The target is a MoaD family protein from Eubacteriales Family XIII. Incertae Sedis.

Target sequence: MKIKYFAYYRQDTGRKSEELDLAPLTVLELLRYLGQRYGKRFSDRILYRGGEDINHQVIVLLNGRNIDFLQGNETIVQREDEVLLFPRIAGG

Starting nanobody, numbered sequentially like the target: QVQLVESGGGLVQPGGRLRLSCAASGFTSPIAYMQWYRQSPGTERELVAAIYIGLGIPDYGDSVKGRFTISRDNAKTTVYLEMNSLKPEDTATYYCSALDEDDEYWGRGTQVTVSS

Computed backbone of the complex, before any changes:
């Protein structure tokens, strides 16, 4: 699966994109994995309540579709999928 | 520099139609994604419709699917929301949002009121 990072998520992760070789998983499970991978600052920006929920400040697109139009946290990411992560920027 | 300007809101009877427009200007990077949100007093903002600009892929919330249509102009600087079969529960302020590579931008909103 391909992950693309936008705005200040690029600074948090040190990259614009990456390929991950993971078995199919939920978006919530994927974001938990990424939070552990890149540390507490990134984890706190994308996750809520210690990883029990996705932070409402992150916009997640799965193959160009916002997961809010799919199954939200429970949306399945396949090996061939592309995931885009945008931070919601309040007041902007 | 960057502006999003919503228009087309108003007062309409149940079953009526409206067309909202969101005109984008001042962007220096390509817009990737444009969205319509709505908010009624005392509620959280609800994502209503969105379009992935490059491919023109539309998407809709369950409460409006089949009734609302999102589209873009050929220049990819204006997004439309065609609202059909309007109901009192569609009453809200409708906000346009755009995402480029770096930021999220918001319009000021346009009021839609569906009432007898």
């Amino acid at each position: 699966m391909k992950i693309k990072y936008f705005a200040y998520y690029r600074q948090d992760t040190g990259r614009k994109s990456e390929e991950l070789d993971l078995a199919p998983l939920t978006v919530l499970e994927l974001l938990r994995y990424l939070g552990q991978r890149y540390g507490k600052r990134f984890s706190d920006r994308i996750l809520y309540r210690g990883g029990e929920d996705i932070n409402h400040q992150v916009i997640v697109l799965l193959n160009g579709r916002n997961i809010d139009f799919l199954q939200g946290n429970e949306t399945i990411v396949q090996r061939e999928d592309e995931v885009l992560l945008f931070p919601r920027i309040a007041g902007g | 520099q960057v502006q999003l300007v919503e228009s087309g809101g108003g007062l309409v009877q149940p079953g009526g139609r409206l067309r909202l427009s969101c005109a984008a200007s001042g962007f220096t990077s390509p817009i990737a994604y444009m969205q319509w949100y709505r908010q009624s007093p005392g509620t959280e903002r609800e994502l209503v419709a969105a379009i992935y600009i490059g491919l023109g892929i539309p998407d809709y919330g369950d409460s409006v699917k089949g009734r609302f249509t999102i589209s873009r102009d050929n220049a990819k600087t204006t997004v439309y929301l065609e609202m059909n079969s309007l109901k009192p529960e569609d009453t809200a302020t409708y906000y346009c949002s755009a995402l480029d590579e770096d930021d999220e931008y918001w319009g000021r909103g346009t009021q839609v009121t569906v009432s007898s």

Every structure and binding outcome here comes from computation, and none has been measured.

## Mutant 1: Tyr52→Arg

Binder Tyr52, in CDR2, rests against target Gly64. If Tyr52→Arg is made, binding is likely to be poorer than for the starting design, which remains the running best. The model cannot place the mutant reliably. Glycine leaves backbone exposed, which a flat ring may cover better than a flexible, charged chain.

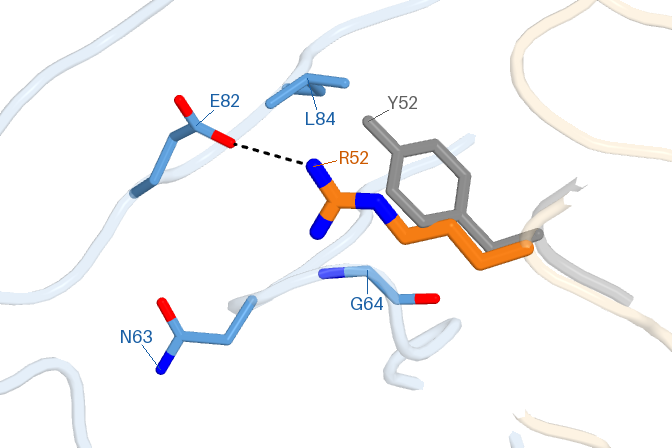
Tyr52→Arg near target Asn63, Gly64, Glu82 and Leu84, with the old side chain gray, the new one orange and target residues blue. The close-ups each come from a single predicted structure, whose polar contacts are dashed; the text follows the consensus of the predictions, so the two can differ.

## Mutant 2: Tyr52→Met

Tyr52→Met puts an uncharged chain in place of the same ring over target Gly64. Binding drops, per the model, and no dependable complex emerges. Hydrophobicity alone seems insufficient here, which points to the ring's shape.

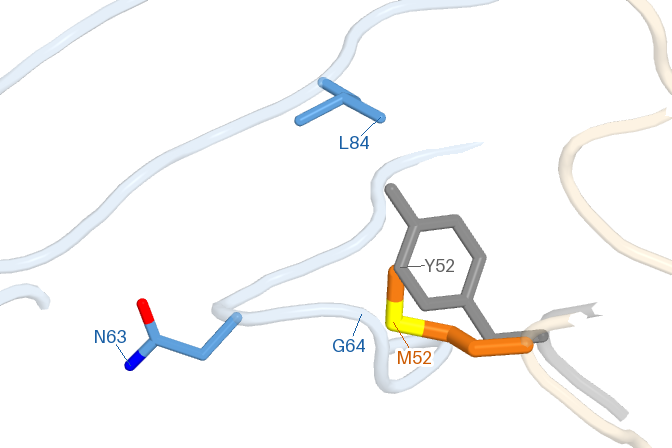
Tyr52→Met with target Asn63, Gly64 and Leu84.

## Mutant 3: Glu101→Asn

Binder Glu101, in CDR3, lies against target Phe6, forms a salt bridge with Arg10 and hydrogen-bonds to Ala7, backbone to backbone. Glu101→Asn impairs predicted binding and leaves the docking uncertain. Asparagine is shorter and neutral, so losing the charge pairing with Arg10 is a plausible cause.

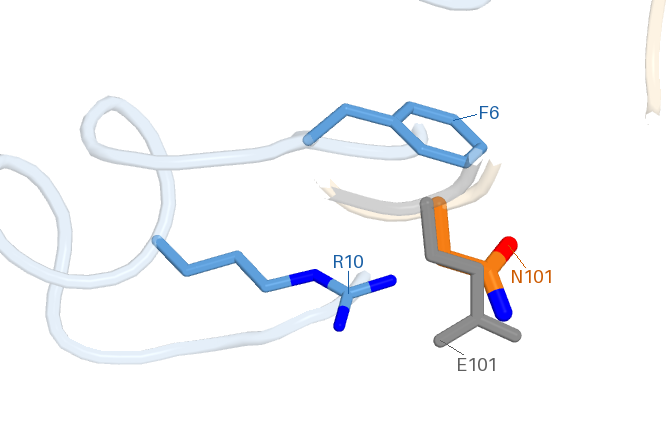
Glu101→Asn beside target Phe6 and Arg10.

## Mutant 4: Tyr33→Val

Binder Tyr33, in CDR1, leans on Leu61 in a target strand. Per the model, Tyr33→Val probably lowers affinity, and the mutant finds no clear placement. A short, branched side chain may be unable to fill the space the tyrosine occupies.

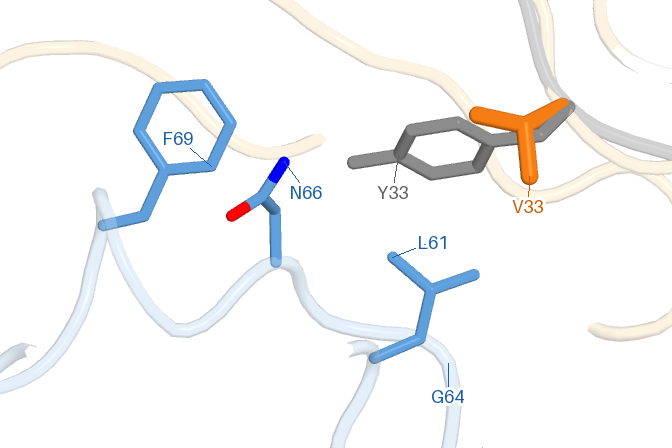
Tyr33→Val laid onto the earlier design's pose, with target Leu61, Gly64, Asn66 and Phe69.

## Mutant 5: Tyr52→Pro

Tyr52→Pro exchanges the binder's aromatic contact with target Gly64 for a small ring tied to the backbone. With this substitution, the modelled interaction is undermined and its geometry is unresolved. Proline lacks the broad aromatic face and may also distort CDR2.

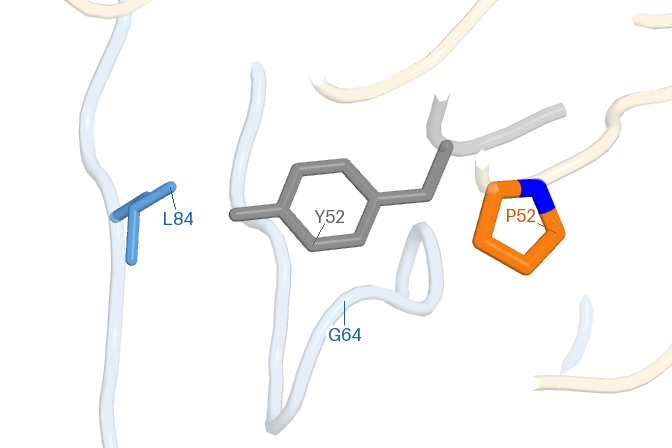
Tyr52→Pro with target Gly64 and Leu84.

## Mutant 6: Glu101→Ser

Glu101→Ser puts a small hydroxyl side chain where the binder meets target Phe6, Ala7 and Arg10. Binding is likely to be poorer, and the model offers no trustworthy arrangement. Serine could in principle keep the backbone bond to Ala7, so the missing length and charge are the likelier problem.

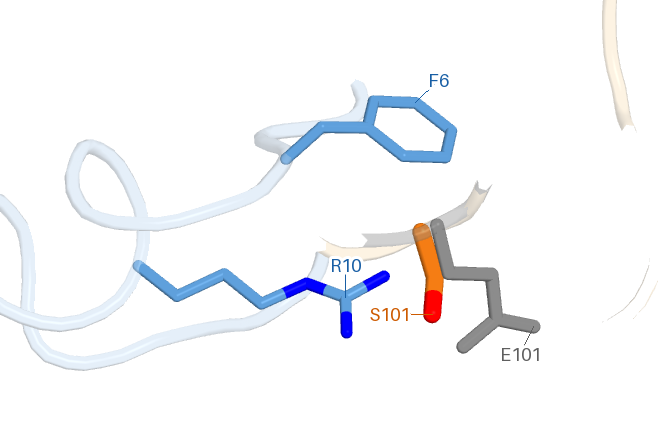
Glu101→Ser beside target Phe6 and Arg10.

## Mutant 7: Asp100→Arg

Binder Asp100, in CDR3, only grazes target Phe6 and Phe86. With Asp100→Arg, binding drops, per the model, which cannot settle on a complex. Such faint contacts do not explain the loss. Reversing the charge may disturb the loop, or may be unwelcome on a target face carrying Arg10 and Arg88.

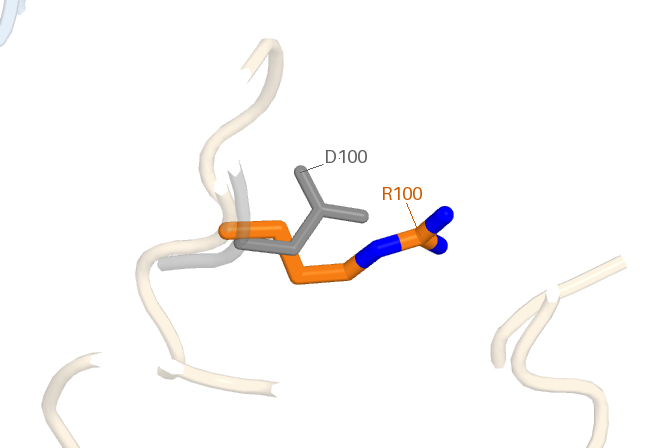
Asp100→Arg, with no target residue close enough to be drawn.

## Mutant 8: Glu104→Leu

Binder Glu104, in CDR3, forms a salt bridge with target Arg88 and a hydrogen bond to the backbone of Ile89. Glu104→Leu impairs computed binding and gives no reliable bound structure. Leucine's side chain can make neither polar interaction, which probably accounts for the decline. The starting design is still the running best.

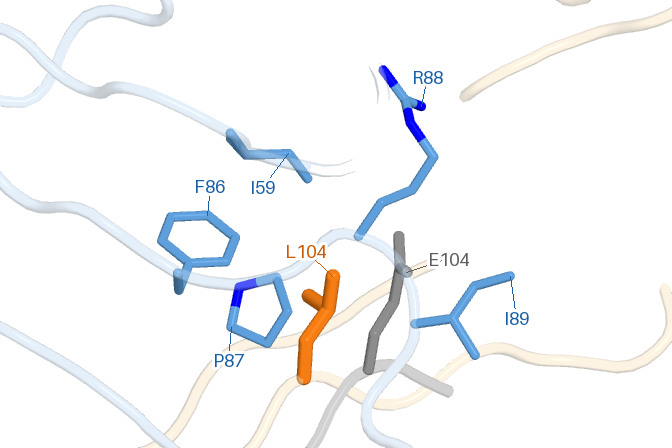
Glu104→Leu among target Ile59, Phe86, Pro87, Arg88 and Ile89.

## Mutant 9: Ala32→Ile

Binder Ala32, in CDR1, has no consistent contact with the target. Per the model, Ala32→Ile probably boosts affinity by a large margin, and this mutant becomes the running best.

Ile32 nestles against target Phe6 and Phe86, apparently filling hydrophobic space that alanine leaves empty. Its neighbors also gain contacts: binder Tyr33 now rests on target Asn66 and hydrogen-bonds to its backbone, while binder Gln35 forms a hydrogen bond to the same asparagine. The added bulk may therefore help seat CDR1 as a whole.

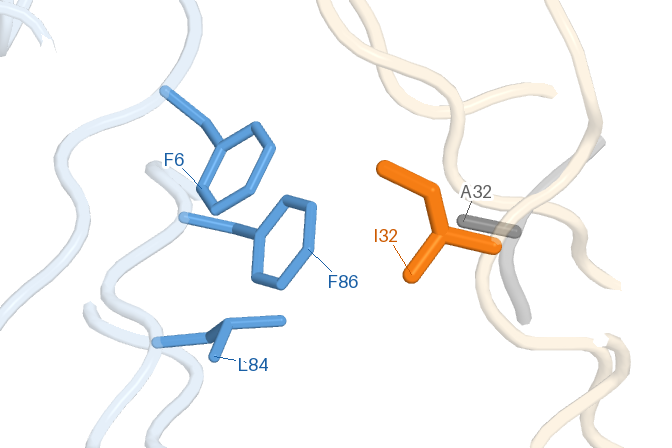
Ala32→Ile with target Phe6, Leu84 and Phe86.

## Mutant 10: Asp103→Ala

Binder Asp103, in CDR3, sits against target Ile89. With Asp103→Ala, the predicted interaction is reinforced, and the substitution joins Ile32 in the running best.

Ala103 keeps the Ile89 contact, although binder Glu104 loses its side-chain hydrogen bond to that residue's backbone. The contacts alone do not explain the gain. A methyl group may simply suit a hydrophobic neighbor better than a carboxylate, which is costly to shield from water.

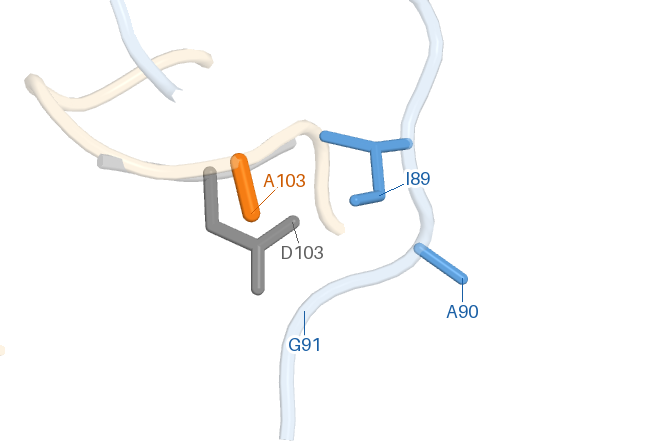
Asp103→Ala beside target Ile89, Ala90 and Gly91.

## Mutant 11: Tyr52→Phe

In the running best, binder Tyr52 touches target Leu61 as well as Gly64. If Tyr52→Phe is made, binding is likely to be comparable, so tyrosine stays. Phe52 preserves both contacts. Together with the arginine, methionine and proline mutants, this suggests that the aromatic ring matters and the hydroxyl adds little.

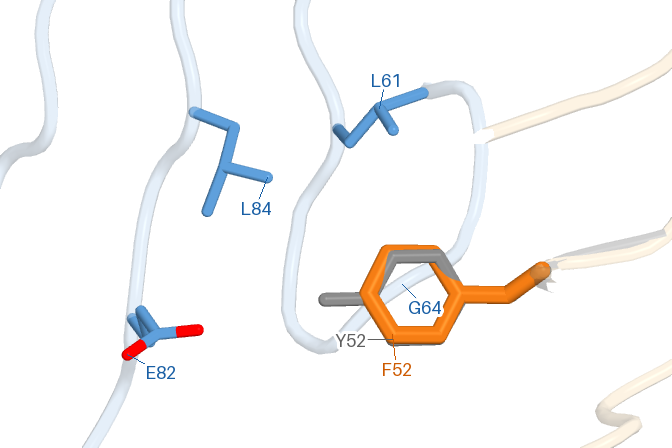
Tyr52→Phe with target Leu61, Gly64, Glu82 and Leu84.

## Mutant 12: Ile32→Lys and Asp102→Leu

This mutant pairs Ile32→Lys with Asp102→Leu. Binder Ile32 lies against target Phe6 and Phe86, while Asp102, in CDR3, just brushes Ala7 and Ile89. Binding drops sharply, per the model, and neither substitution is kept.

Lys32 retains Phe6 but loses Phe86, and Leu102 only skims Ala7. A charged residue in the aromatic patch is a reasonable suspect, but the effects of the two substitutions cannot be separated.

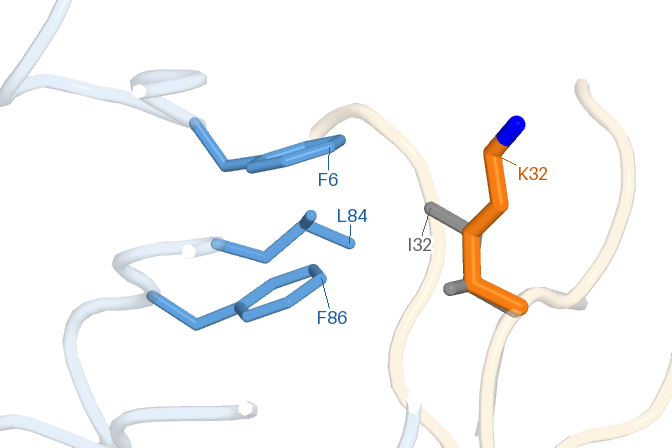
Ile32→Lys with target Phe6, Leu84 and Phe86.

## Mutant 13: Ala50→Val

Binder Ala50, in CDR2, meets target Phe69, a helix residue also contacted by binder Leu47 and Asp59. Ala50→Val severely impairs predicted binding and is set aside. No credible docking remains. The fit around Phe69 is probably too close to admit valine's extra methyl groups.

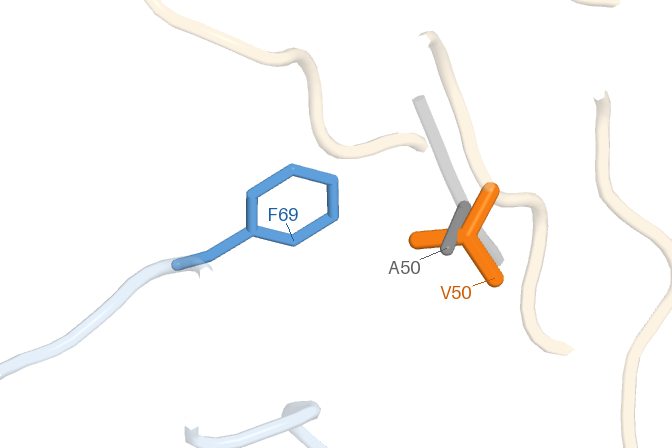
Ala50→Val next to target Phe69.

## Mutant 14: Tyr33→Thr and Glu101→Val

Tyr33→Thr and Glu101→Val are made together. Binder Tyr33 covers target Leu61 and Asn66 and bonds to the Asn66 backbone, while Glu101 engages Phe6, Ala7 and Arg10. Per the model, the pair probably lowers affinity greatly, and the running best stands.

Thr33 makes no lasting contact, and Val101 keeps only Phe6, without the Ala7 bond or the Arg10 salt bridge. Elsewhere, binder Gln35 loses its hydrogen bond to target Asn66, and binder Asp59 and Glu104 lose their packing against target Arg65 and Arg88, respectively. The loosening is widespread, and since both positions have already proved sensitive, either substitution could contribute.

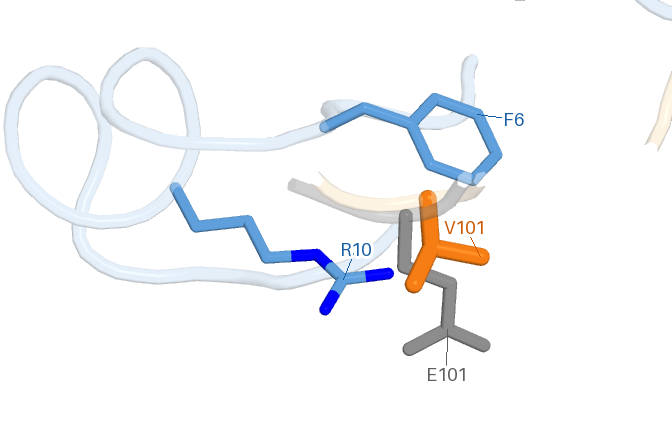
Glu101→Val beside target Phe6 and Arg10.

## Mutant 15: Tyr33→Arg and Ala103→Tyr

Tyr33→Arg replaces the binder's ring at target Leu61 and Asn66, and Ala103→Tyr enlarges its contact residue at Ile89. With both, the modelled interaction is badly undermined, so neither is carried forward.

The complex can no longer be placed with confidence. Arg33 would bring positive charge close to target Leu61 and Arg65, and Tyr103 might crowd the loop around Ile89, but this mutant cannot distinguish those explanations.

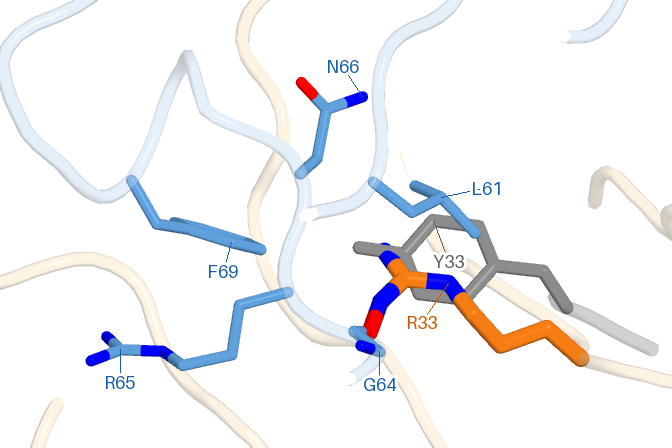
Tyr33→Arg with target Leu61, Gly64, Arg65, Asn66 and Phe69.

## Mutant 16: Gly54→Pro and Asp100→Glu

Binder Gly54, in CDR2, has no regular target contact, and Asp100 is only at the fringe of target Phe6 and Phe86. If Gly54→Pro and Asp100→Glu are made together, binding is likely to be better, and both enter the running best.

Pro54 stays clear of the target, and Glu100 merely grazes Phe86. Binder Leu47 loses a contact with target Asn66, and Tyr52 loses its contact with Leu61, so the contacts do not account for the improvement. Proline may stiffen CDR2, and glutamate preserves the negative charge that arginine reversed, but neither substitution can be credited alone.

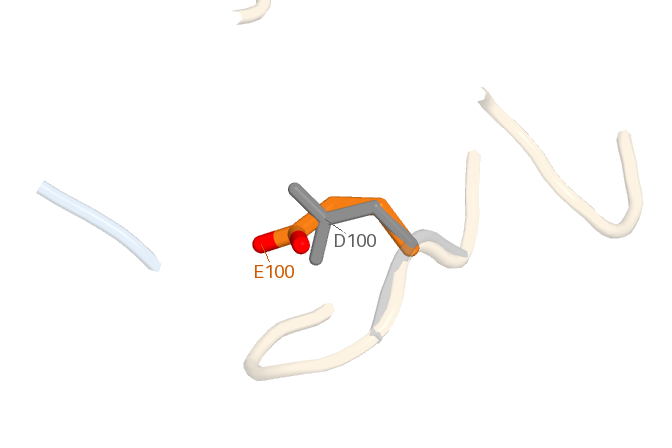
Asp100→Glu, with no target residue near enough to show.

## Mutant 17: Tyr33→His

Tyr33→His puts a smaller aromatic ring where the binder touches target Leu61 and Asn66 and bonds to the Asn66 backbone. Binding falls steeply, per the model, and tyrosine is retained.

His33 still reaches Leu61 but loses Asn66 entirely, while binder Leu47 regains its contact with that asparagine. Aromatic character alone seems insufficient here. The position probably needs tyrosine's length and hydroxyl to span Leu61 and the Asn66 backbone.

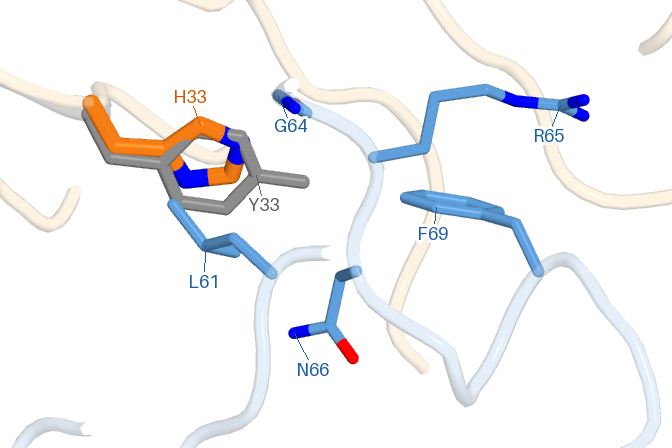
Tyr33→His with target Leu61, Gly64, Arg65, Asn66 and Phe69.

## Mutant 18: Tyr52→Phe

Tyr52→Phe is now made in the design carrying Pro54 and Glu100, where binder Tyr52 touches only target Gly64. The substitution does not appreciably move predicted binding, and the running best is unchanged. Phe52 keeps Gly64 and recovers Leu61 with no evident benefit, again suggesting that either ring serves.

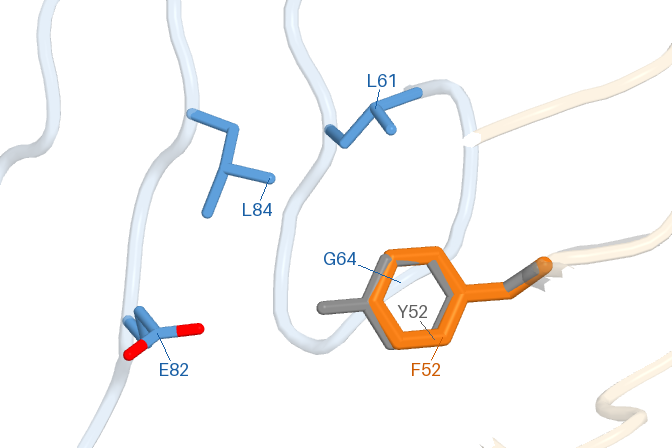
Tyr52→Phe near target Leu61, Gly64, Glu82 and Leu84.

## Mutant 19: Tyr105→Ile

Binder Tyr105, in CDR3, lies over Gly91 in the target's C-terminal tail. Per the model, Tyr105→Ile probably lowers affinity, so it is not kept.

Ile105 has no persistent target contact, and neighboring Glu104 loses its backbone-to-backbone hydrogen bond with target Ile89. A flat ring against glycine may help hold the flexible tail alongside CDR3.

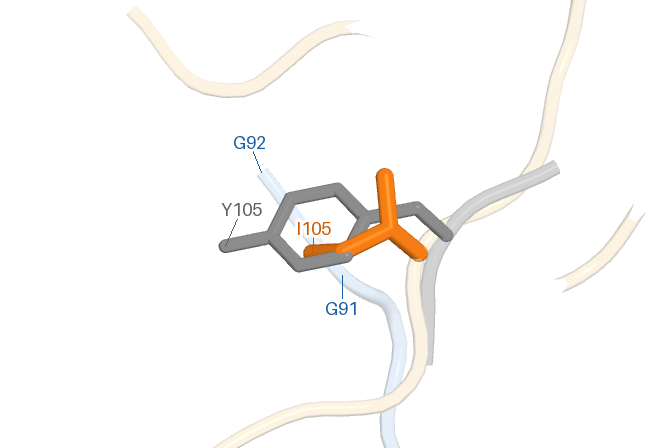
Tyr105→Ile beside target Gly91 and Gly92.

## What this target wants

The best design overall is mutant 16, which carries Ala32→Ile, Gly54→Pro, Asp100→Glu and Asp103→Ala. It is predicted to bind far better than the starting nanobody, with a confidently modelled interface.

Final sequence: QVQLVESGGGLVQPGGRLRLSCAASGFTSPIIYMQWYRQSPGTERELVAAIYIPLGIPDYGDSVKGRFTISRDNAKTTVYLEMNSLKPEDTATYYCSALEEDAEYWGRGTQVTVSS

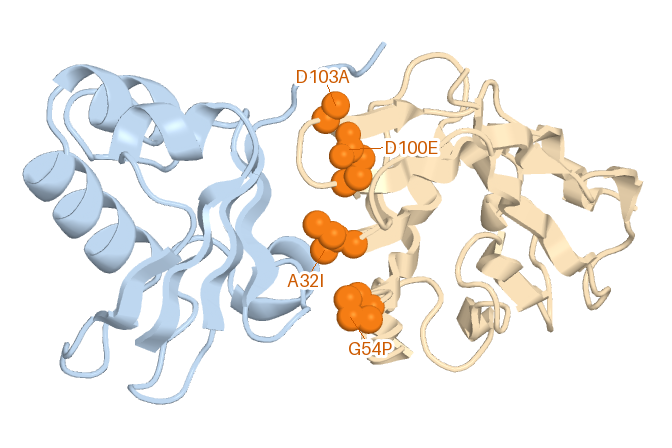
The final complex, with the target pale blue, the binder pale orange and the side chains that differ from the start as orange spheres.

The predictions favor hydrophobic cover for the target's strands. Binder Ile32, the substitution with the largest computed gain, meets target Phe6 and Phe86, and binder Leu99 adjoins target Ile59 and Phe86. Binder position 33 does best with tyrosine, spanning target Leu61 and Asn66 with support from binder Gln35. Position 52 takes tyrosine or phenylalanine over target Gly64, and Tyr105 offers a similar flat face to Gly91. Small residues are favored at binder position 50, against target Phe69, and at 103, against Ile89.

The predictions also favor acidic partners for the target's arginines: binder Glu101 for Arg10 and Glu104 for Arg88, with Glu104 also pairing its backbone with Ile89 and Gly91. Binder Asp59 likewise forms a salt bridge with target Arg65, and framework Tyr37 hydrogen-bonds to Arg88, though neither is varied here. Pro54 and Glu100 are supported only as a pair.

The models argue against neutralizing binder position 101 or 104, enlarging 50, replacing Tyr33, or removing the ring at 52 or 105. Added positive charge also warrants caution, since every mutant introducing arginine or lysine is predicted to bind less well, although some of those carry a second substitution.